# Editing a minibinder against an ASCH domain protein

Our starting design is a 90-residue minibinder that lays one strand alongside a strand of its target, an ASCH domain-containing protein from Thermoprotei.

Starting design: MDEFDLTEEELEIALDDVDYPLRNYDEGDEDDDEYYEFFFFPLLGGGGRSSFFITIYLDPSDPDFDAEVEEQKALRDRLRAQLAEIRRRR

Target: MMKGTYVEKLLRSEKKATIRKGIFKPKYDEVIIHAGGKPVAKAKIKRVYYKKLKELGEYEAQIEGYTDVDGLISELKRVYGHVHDDDYFTIIELEVTQRLDELVAGDPYCGLKPADIARIALRYLDTELTELEKRVLLSLTRTNSIRKTAVVVFKDINKRGTVRRILKKALQTLVERRLLRIRATPSTGALGEGERSTWGTGYSSVENAEESGYS

Modelled complex:
């Protein structure tokens, strides 16, 4: 029997939701999952809906990874203390779309949006960013646009290059600090037809890459 | 018995995760019509709950936004209390 952390269960799609007491409405349909002091995954919100405690059923138990609804209810009572049958809960169904320890180096931002990089950098690099860099990154979290950020922060669309440099520096610093990890680029032949077992048995020992650093 | 099954280091991380958006909320962006706050939610289940937060961005105009801010402040207070207790035992 395999038991993993709840993050690992989310990454394996064994857990597909989170349930929170109260009613709230997420602003965006994407979220960052954090664990162990670093960002671990990007996920898409598939559905947000609301139920009273007494209305939670076997479906909610299943998507939370519980054997039955009684187990789910017992855990909710443990976490939130006294709850009433008419108390509302928000159910957020999630799908992990990108692991942040396996980014693919196929484009300048490794598949992340400017807003994604900016949000992570502001959270984890606070003491390493200048005030100007923070202002630029904050605008990127709101606009998700290098062009709009150049206009908002600098009043000058010709500052897009400066915005790009700040964004790329932030991404590089996150990788250097091991907060993000770019997957080693396999040779095209190693991932070709039928040959993966040789490399996939994985003397690629990516564990050794950790000692060589993320810088 | 401690409320959270977390080490001192894990409590420090969890506290940072909860406190960061509350500081941004308290300091405001009153000169800016752009909105959002984000909150971390413990994932259900045993041990290591603070290690399994997710970030949700909320619109301040949502009906329960103020209540959620108060719940996050309460979570921050509980994390602070346990961290202080662990440090006192050290």
């Amino acid at each position: 029997m395999m038991k993993g952390t709840y993050v690992e269960k989310l990454l394996r799609s064994e857990k597909k939701a989170t349930i929170r007491k109260g009613i709230f409405k997420p602003k965006y349909d994407e979220v960052i999952i954090h664990a162990g002091g670093k960002p671990v995954a990007k996920a898409k919100i598939k559905r947000v809906y609301y139920k009273k405690l007494k209305e939670l059923g076997e479906y909610e138990a299943q998507i939370e990874g519980y054997t039955d609804v009684d187990g789910l209810i017992s855990e909710l009572k443990r976490v939130y203390g006294h709850v009433h049958d008419d108390d509302y809960f928000t159910i957020i169904e999630l799908e992990v779309t990108q692991r942040l320890d396996e980014l693919v180096a196929g484009d300048p931002y490794c598949g992340l949006k400017p807003a994604d990089i900016a949000r992570i950098a502001l959270r984890y690099l606070d003491t390493e960013l200048t005030e100007l860099e923070k202002r630029v990154l904050l605008s990127l979290t709101r606009t998700n646009s290098i062009r709009k950020t150049a206009v908002v922060v600098f009043k000058d669309i010709n500052k897009r290059g400066t915005v790009r440099r700040i964004l790329k520096k932030a991404l590089q610093t996150l990788v250097e600090r091991r907060l993000l990890r770019i997957r080693a680029t396999p040779s095209t032949g190693a991932l070709g037809e039928g040959e993966r077992s040789t490399w996939g048995t994985g003397y690629s020992s990516v564990e050794n890459a950790e000692e060589s650093g993320y810088s | 018995m401690d409320e959270f099954d977390l080490t001192e280091e894990e409590l420090e991380i969890a506290l940072d995760d909860v406190d960061y958006p509350l500081r941004n909320y308290d300091e405001g962006d009153e000169d800016d019509d752009e909105y959002y706050e984000f909150f971390f939610f413990p994932l259900l289940g045993g041990g290591g709950r603070s290690s399994f937060f997710i970030t949700i961005y909320l619109d301040p105009s949502d009906p329960d936004f103020d209540a959620e801010v108060e719940e996050q402040k309460a979570l921050r207070d509980r994390l602070r209390a346990q961290l202080a207790e662990i440090r006192r035992r050290r």

Binder residues Phe53, Thr55 and Tyr57 hydrogen-bond to the target backbone, while Ile54, Ile56 and Leu58 meet a mostly nonpolar surface. Farther out, binder acids pair with target Arg20, Arg123 and Arg142.

All structures and outcomes here are computed, not measured. Each round edits the baseline, the best design so far.

## Round 1

Suppose the baseline acquires D17A+I56E+E71R: which way does predicted binding move? Downward, most likely.

Binder Asp17 originally pairs with target Arg123, and Ile56 rests against target Phe24 and Pro26. Removing a salt bridge and charging a nonpolar contact could both hurt, but the variant cannot be placed reliably, so the cause stays uncertain.

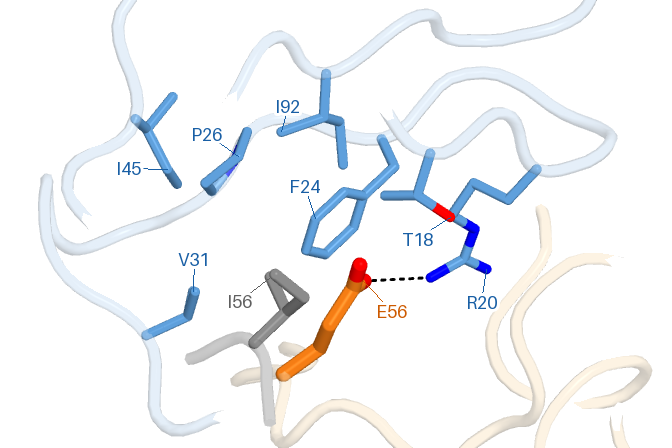
I56E near target Phe24, Pro26 and Val31, with the old side chain gray, the new one orange and target residues blue. In every panel, a dashed line is a polar contact in that particular model; the text follows the consensus of the predictions, so the two can differ.

## Round 2

Is E34I+L43A+D64L an upgrade? No, the prediction is a sideways move.

Binder position 34 gives up its salt bridge to target Arg142. Leu64 still touches target Ile23 but cannot keep aspartate's hydrogen bond. Neither polar link seems essential.

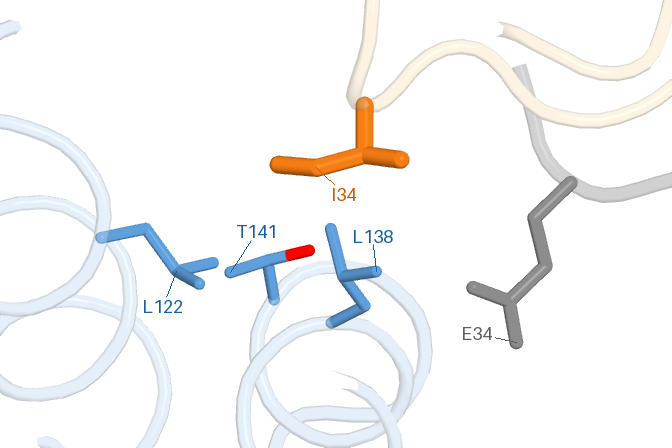
E34I near target Leu138 and Thr141, with the old binder overlaid on the new pose.

## Round 3

Does I56G+D59S+D64R strengthen the binder's hold? No, modelled binding stays roughly where it is.

Glycine removes the binder side chain lying against target Phe24 and Pro26, while Arg64 reaches target Lys27. The pose shifts, and new contacts with target Arg142 may compensate.

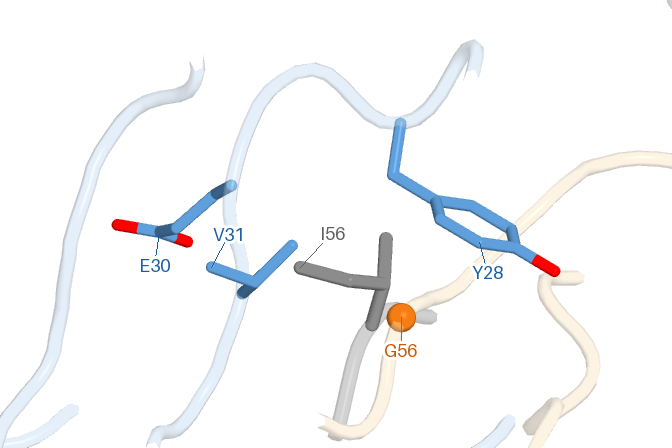
I56G near target Tyr28, Glu30 and Val31, with the old binder overlaid on the new pose.

## Round 4

What would you expect P21S+E71F to do to binding? It is predicted to strengthen it greatly, and both edits enter the baseline.

Binder Glu71 only grazes target Lys21, whereas Phe71 settles against target Val79 and Tyr80, good partners for an aromatic ring. That is the likelier explanation, although Ser21, with no lasting target contact, could help by relieving a binder helix of proline.

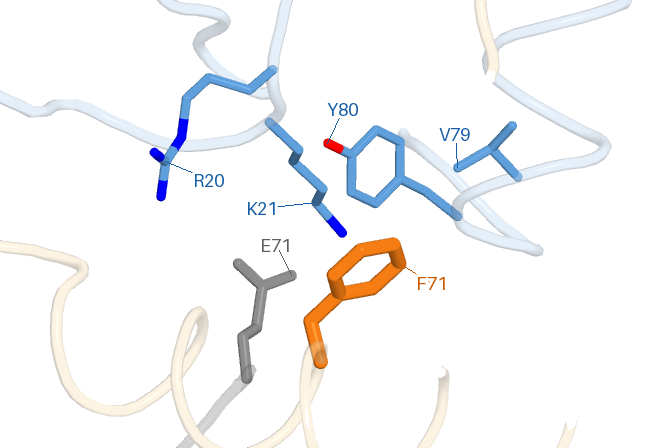
E71F with target Lys21, Val79 and Tyr80.

## Round 5

Does E10L+E68D retain, exceed or fall short of the baseline's predicted binding? It retains it.

The shorter binder Asp68 preserves both the salt bridge to target Arg20 and the contact with target Phe24. Position 10 has little contact to lose.

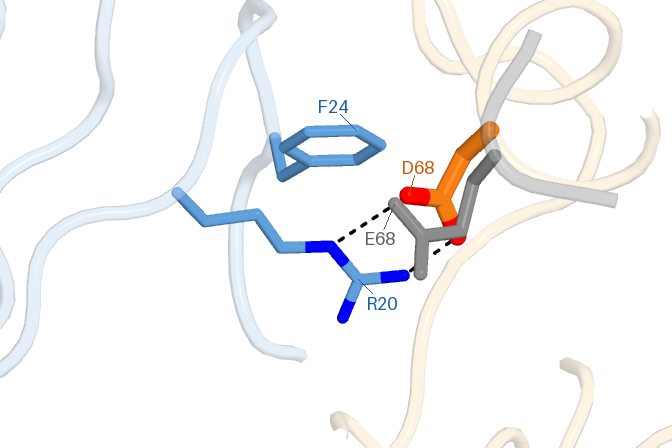
E68D with target Arg20 and Phe24.

## Round 6

If we add E9Q+D31K+G46L, where does computed binding go? Probably nowhere.

Binder position 31 loses its salt bridge to target Arg142, again suggesting that this pairing is dispensable. Gln9 stays off the interface, and Leu46 only skims it.

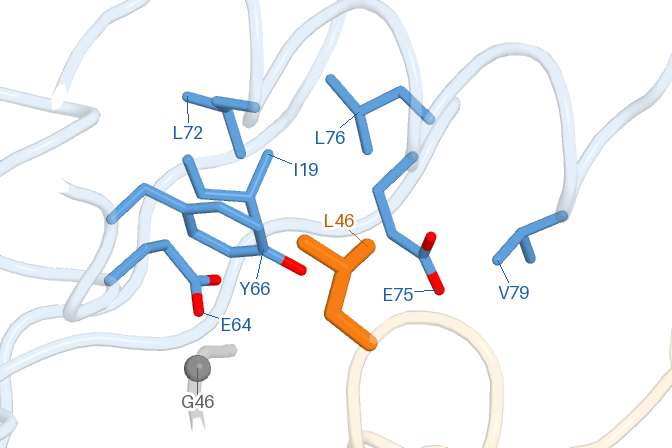
G46L near target Glu75 and Val79, with the old binder overlaid on the new pose.

## Round 7

Is Y20E+R49H an upgrade over the baseline? No, it is a predicted downgrade.

Binder Tyr20 lies across target Leu122 and Arg123; glutamate keeps only the arginine. Position 49 makes no stable contact either way, so the lost nonpolar coverage is the likelier cause.

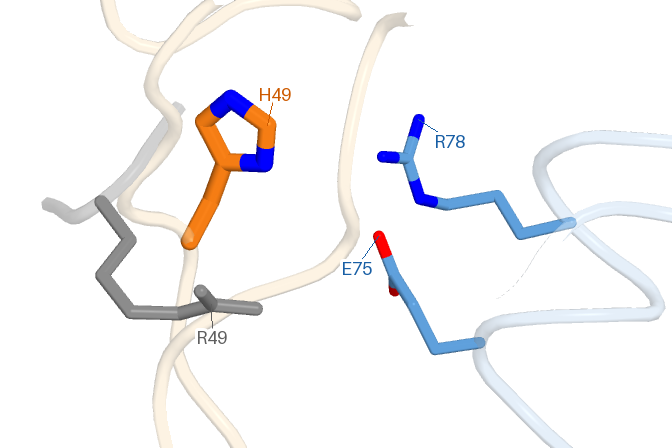
R49H near target Glu75 and Arg78, with the old binder overlaid on the new pose.

## Round 8

Does Y20F+Y57I tighten the grip? No, predicted binding holds about level.

Binder Phe20 covers target Leu122 and Arg123 without tyrosine's hydroxyl. Ile57 keeps the backbone bond to target Lys27 and still meets target Tyr28 and Arg119.

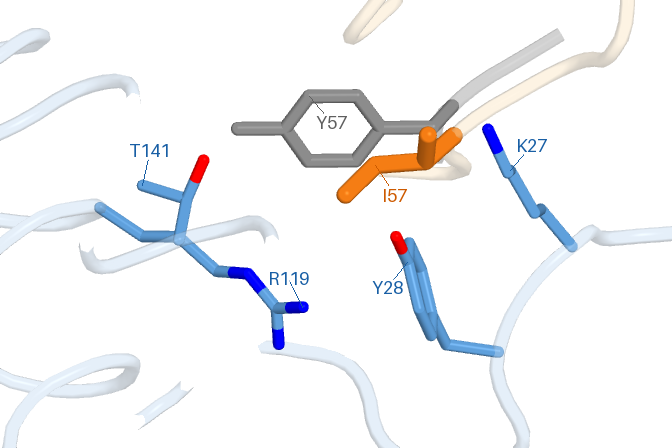
Y57I with target Lys27, Tyr28 and Arg119.

## Round 9

What should G45N+D62Y+D64E do to binding? Weaken it, according to the prediction.

Binder Asp62 and Asp64 hydrogen-bond to the backbone of target Lys25 and Ile23, respectively. Both bonds disappear, while Asn45 keeps its link to target Tyr66. Since earlier designs tolerate replacing Asp64, losing Asp62 or both acids may be what matters.

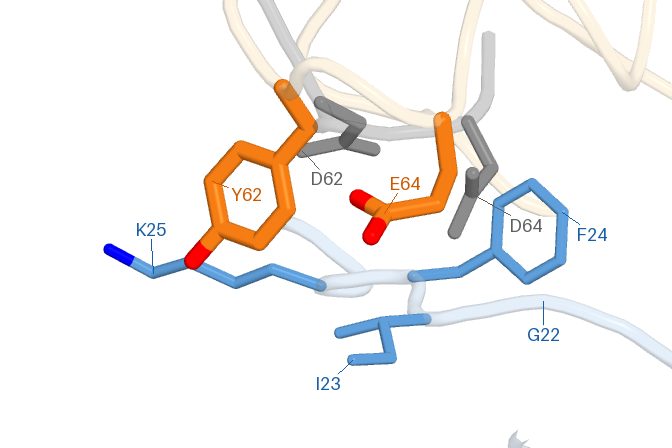
D62Y+D64E with target Ile23, Phe24 and Lys25.

## Round 10

Does Y35K+F53L match, beat or trail the baseline? In modelled binding, it matches it.

Binder position 35 lets go of target Lys27, which binder Asp33 now touches. Leu53 preserves the backbone bond to target His34, an interaction that needs no ring.

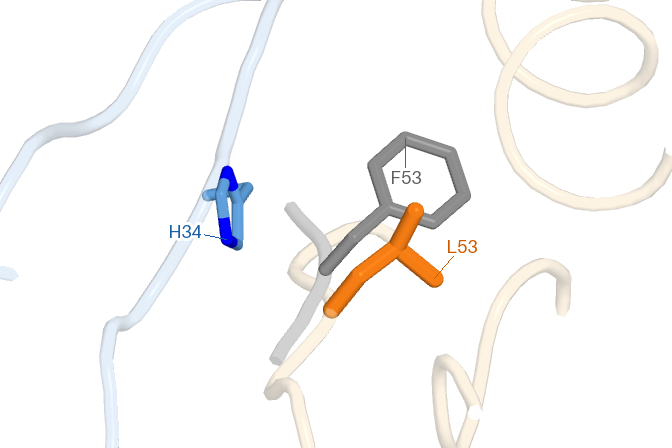
F53L beside target His34.

## Round 11

Imagine adding L44S+Y57Q: which way does binding move? The prediction stays flat.

Binder position 44 trades contact with target Glu75 and Leu76 for a backbone hydrogen bond to target Tyr66. Gln57 leaves target Arg119 but retains its backbone pairing, which may count for more.

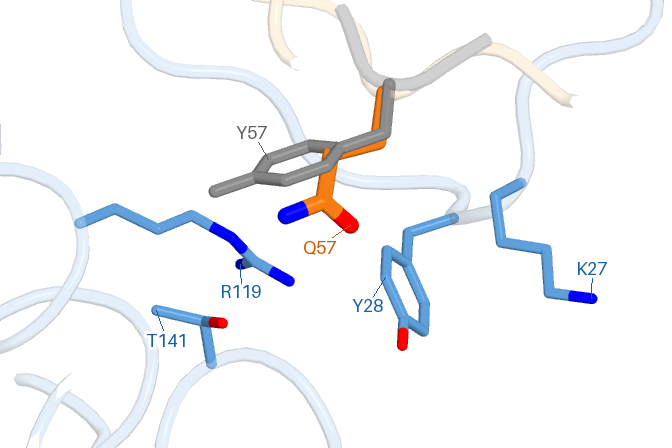
Y57Q with target Lys27, Tyr28 and Arg119.

## Round 12

Is E30P+G46P+T55S an upgrade? Yes, a predicted upgrade, and all three edits join the baseline.

Binder Ser55 keeps threonine's backbone pairing with target Ile32 and adds hydrogen bonds to target Ile32, His34 and Arg119. Pro46 turns a glancing contact with target Gly65 into a firmer one, while Pro30 stays clear. The prolines might also stiffen their loops, so we cannot credit one edit.

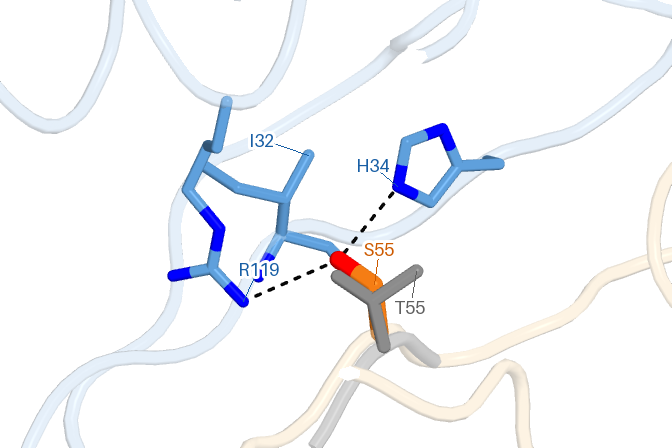
T55S with target Ile32, His34 and Arg119.

## Round 13

Does I56Y+L58N strengthen the hold? No, computed binding gets far weaker.

Binder Tyr56 still meets target Pro26 and Val31, but polar Asn58 hardly reaches target Phe24, which leucine covers. Uncovering that ring may be costly, and tyrosine's bulk may also disturb the fit, as contacts elsewhere vanish.

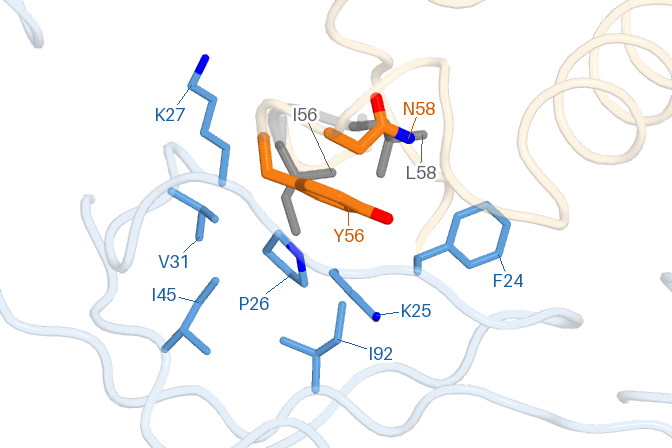
I56Y+L58N with target Phe24, Pro26, Lys27 and Val31.

## Round 14

What do you expect D17Q+Y35W to do to binding? Probably nothing, the prediction says.

Binder Gln17 replaces the salt bridge to target Arg123 with hydrogen bonds to it and target Tyr124. Trp35 loses a hydrogen bond to target Lys27 but extends onto target Tyr28. The exchanges appear to balance.

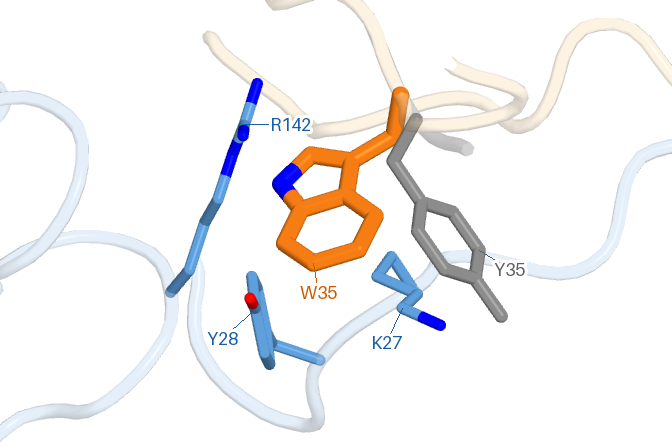
Y35W with target Lys27, Tyr28 and Arg142.

## Round 15

Does Y20F+S51L retain, exceed or fall short of the baseline's predicted binding? It exceeds it, and both edits are kept.

Binder Phe20 covers target Leu122 and Arg123 as tyrosine does, and Leu51, like serine, only brushes target His34 through Gly36. Binder Ile54 regains target Leu94, but it also does so in round 14, so the contacts leave this gain unexplained.

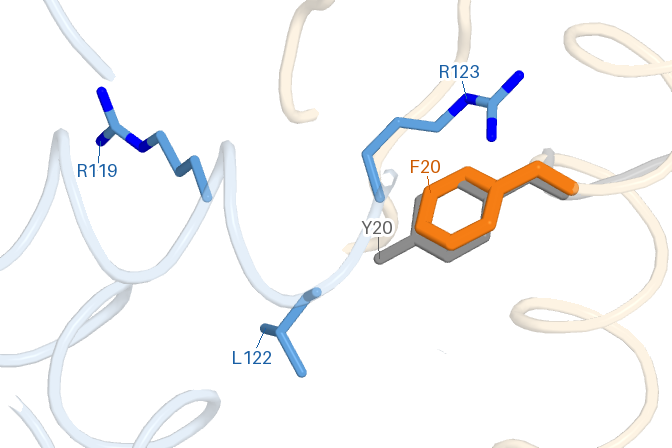
Y20F with target Arg119, Leu122 and Arg123.

## What the target wants

The best design carries Y20F+P21S+E30P+G46P+S51L+T55S+E71F. Its interface is confidently modelled, and it is predicted to bind far better than the start.

Final design: MDEFDLTEEELEIALDDVDFSLRNYDEGDPDDDEYYEFFFFPLLGPGGRSLFFISIYLDPSDPDFDAEVEFQKALRDRLRAQLAEIRRRR

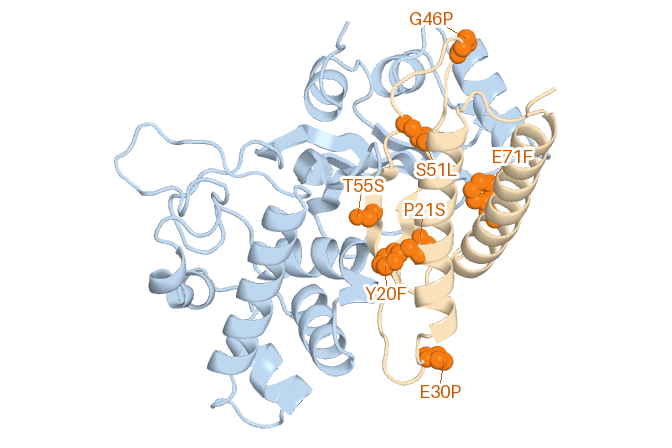
The final complex, with the target pale blue, the binder pale orange and changed side chains as orange spheres.

The predictions favor a binder strand paired through backbone positions 53, 55 and 57, with serine at 55 and latitude at the other two. Between and beside them, aliphatic Ile54, Ile56 and Leu58 cover target Val31, Pro26 and Phe24. They also favor aromatic rings at binder 71, against target Val79 and Tyr80, and at binder 20, against target Leu122 and Arg123. Aspartates suit binder 62 and 64, either acid suits 68, and an acid or amide suits 17.

Because the edits come in groups, the cautions are inferences: avoid charge at 20, charge or bulk at 56, a polar residue at 58, and losing the hydrogen bonds of 62 and 64 together.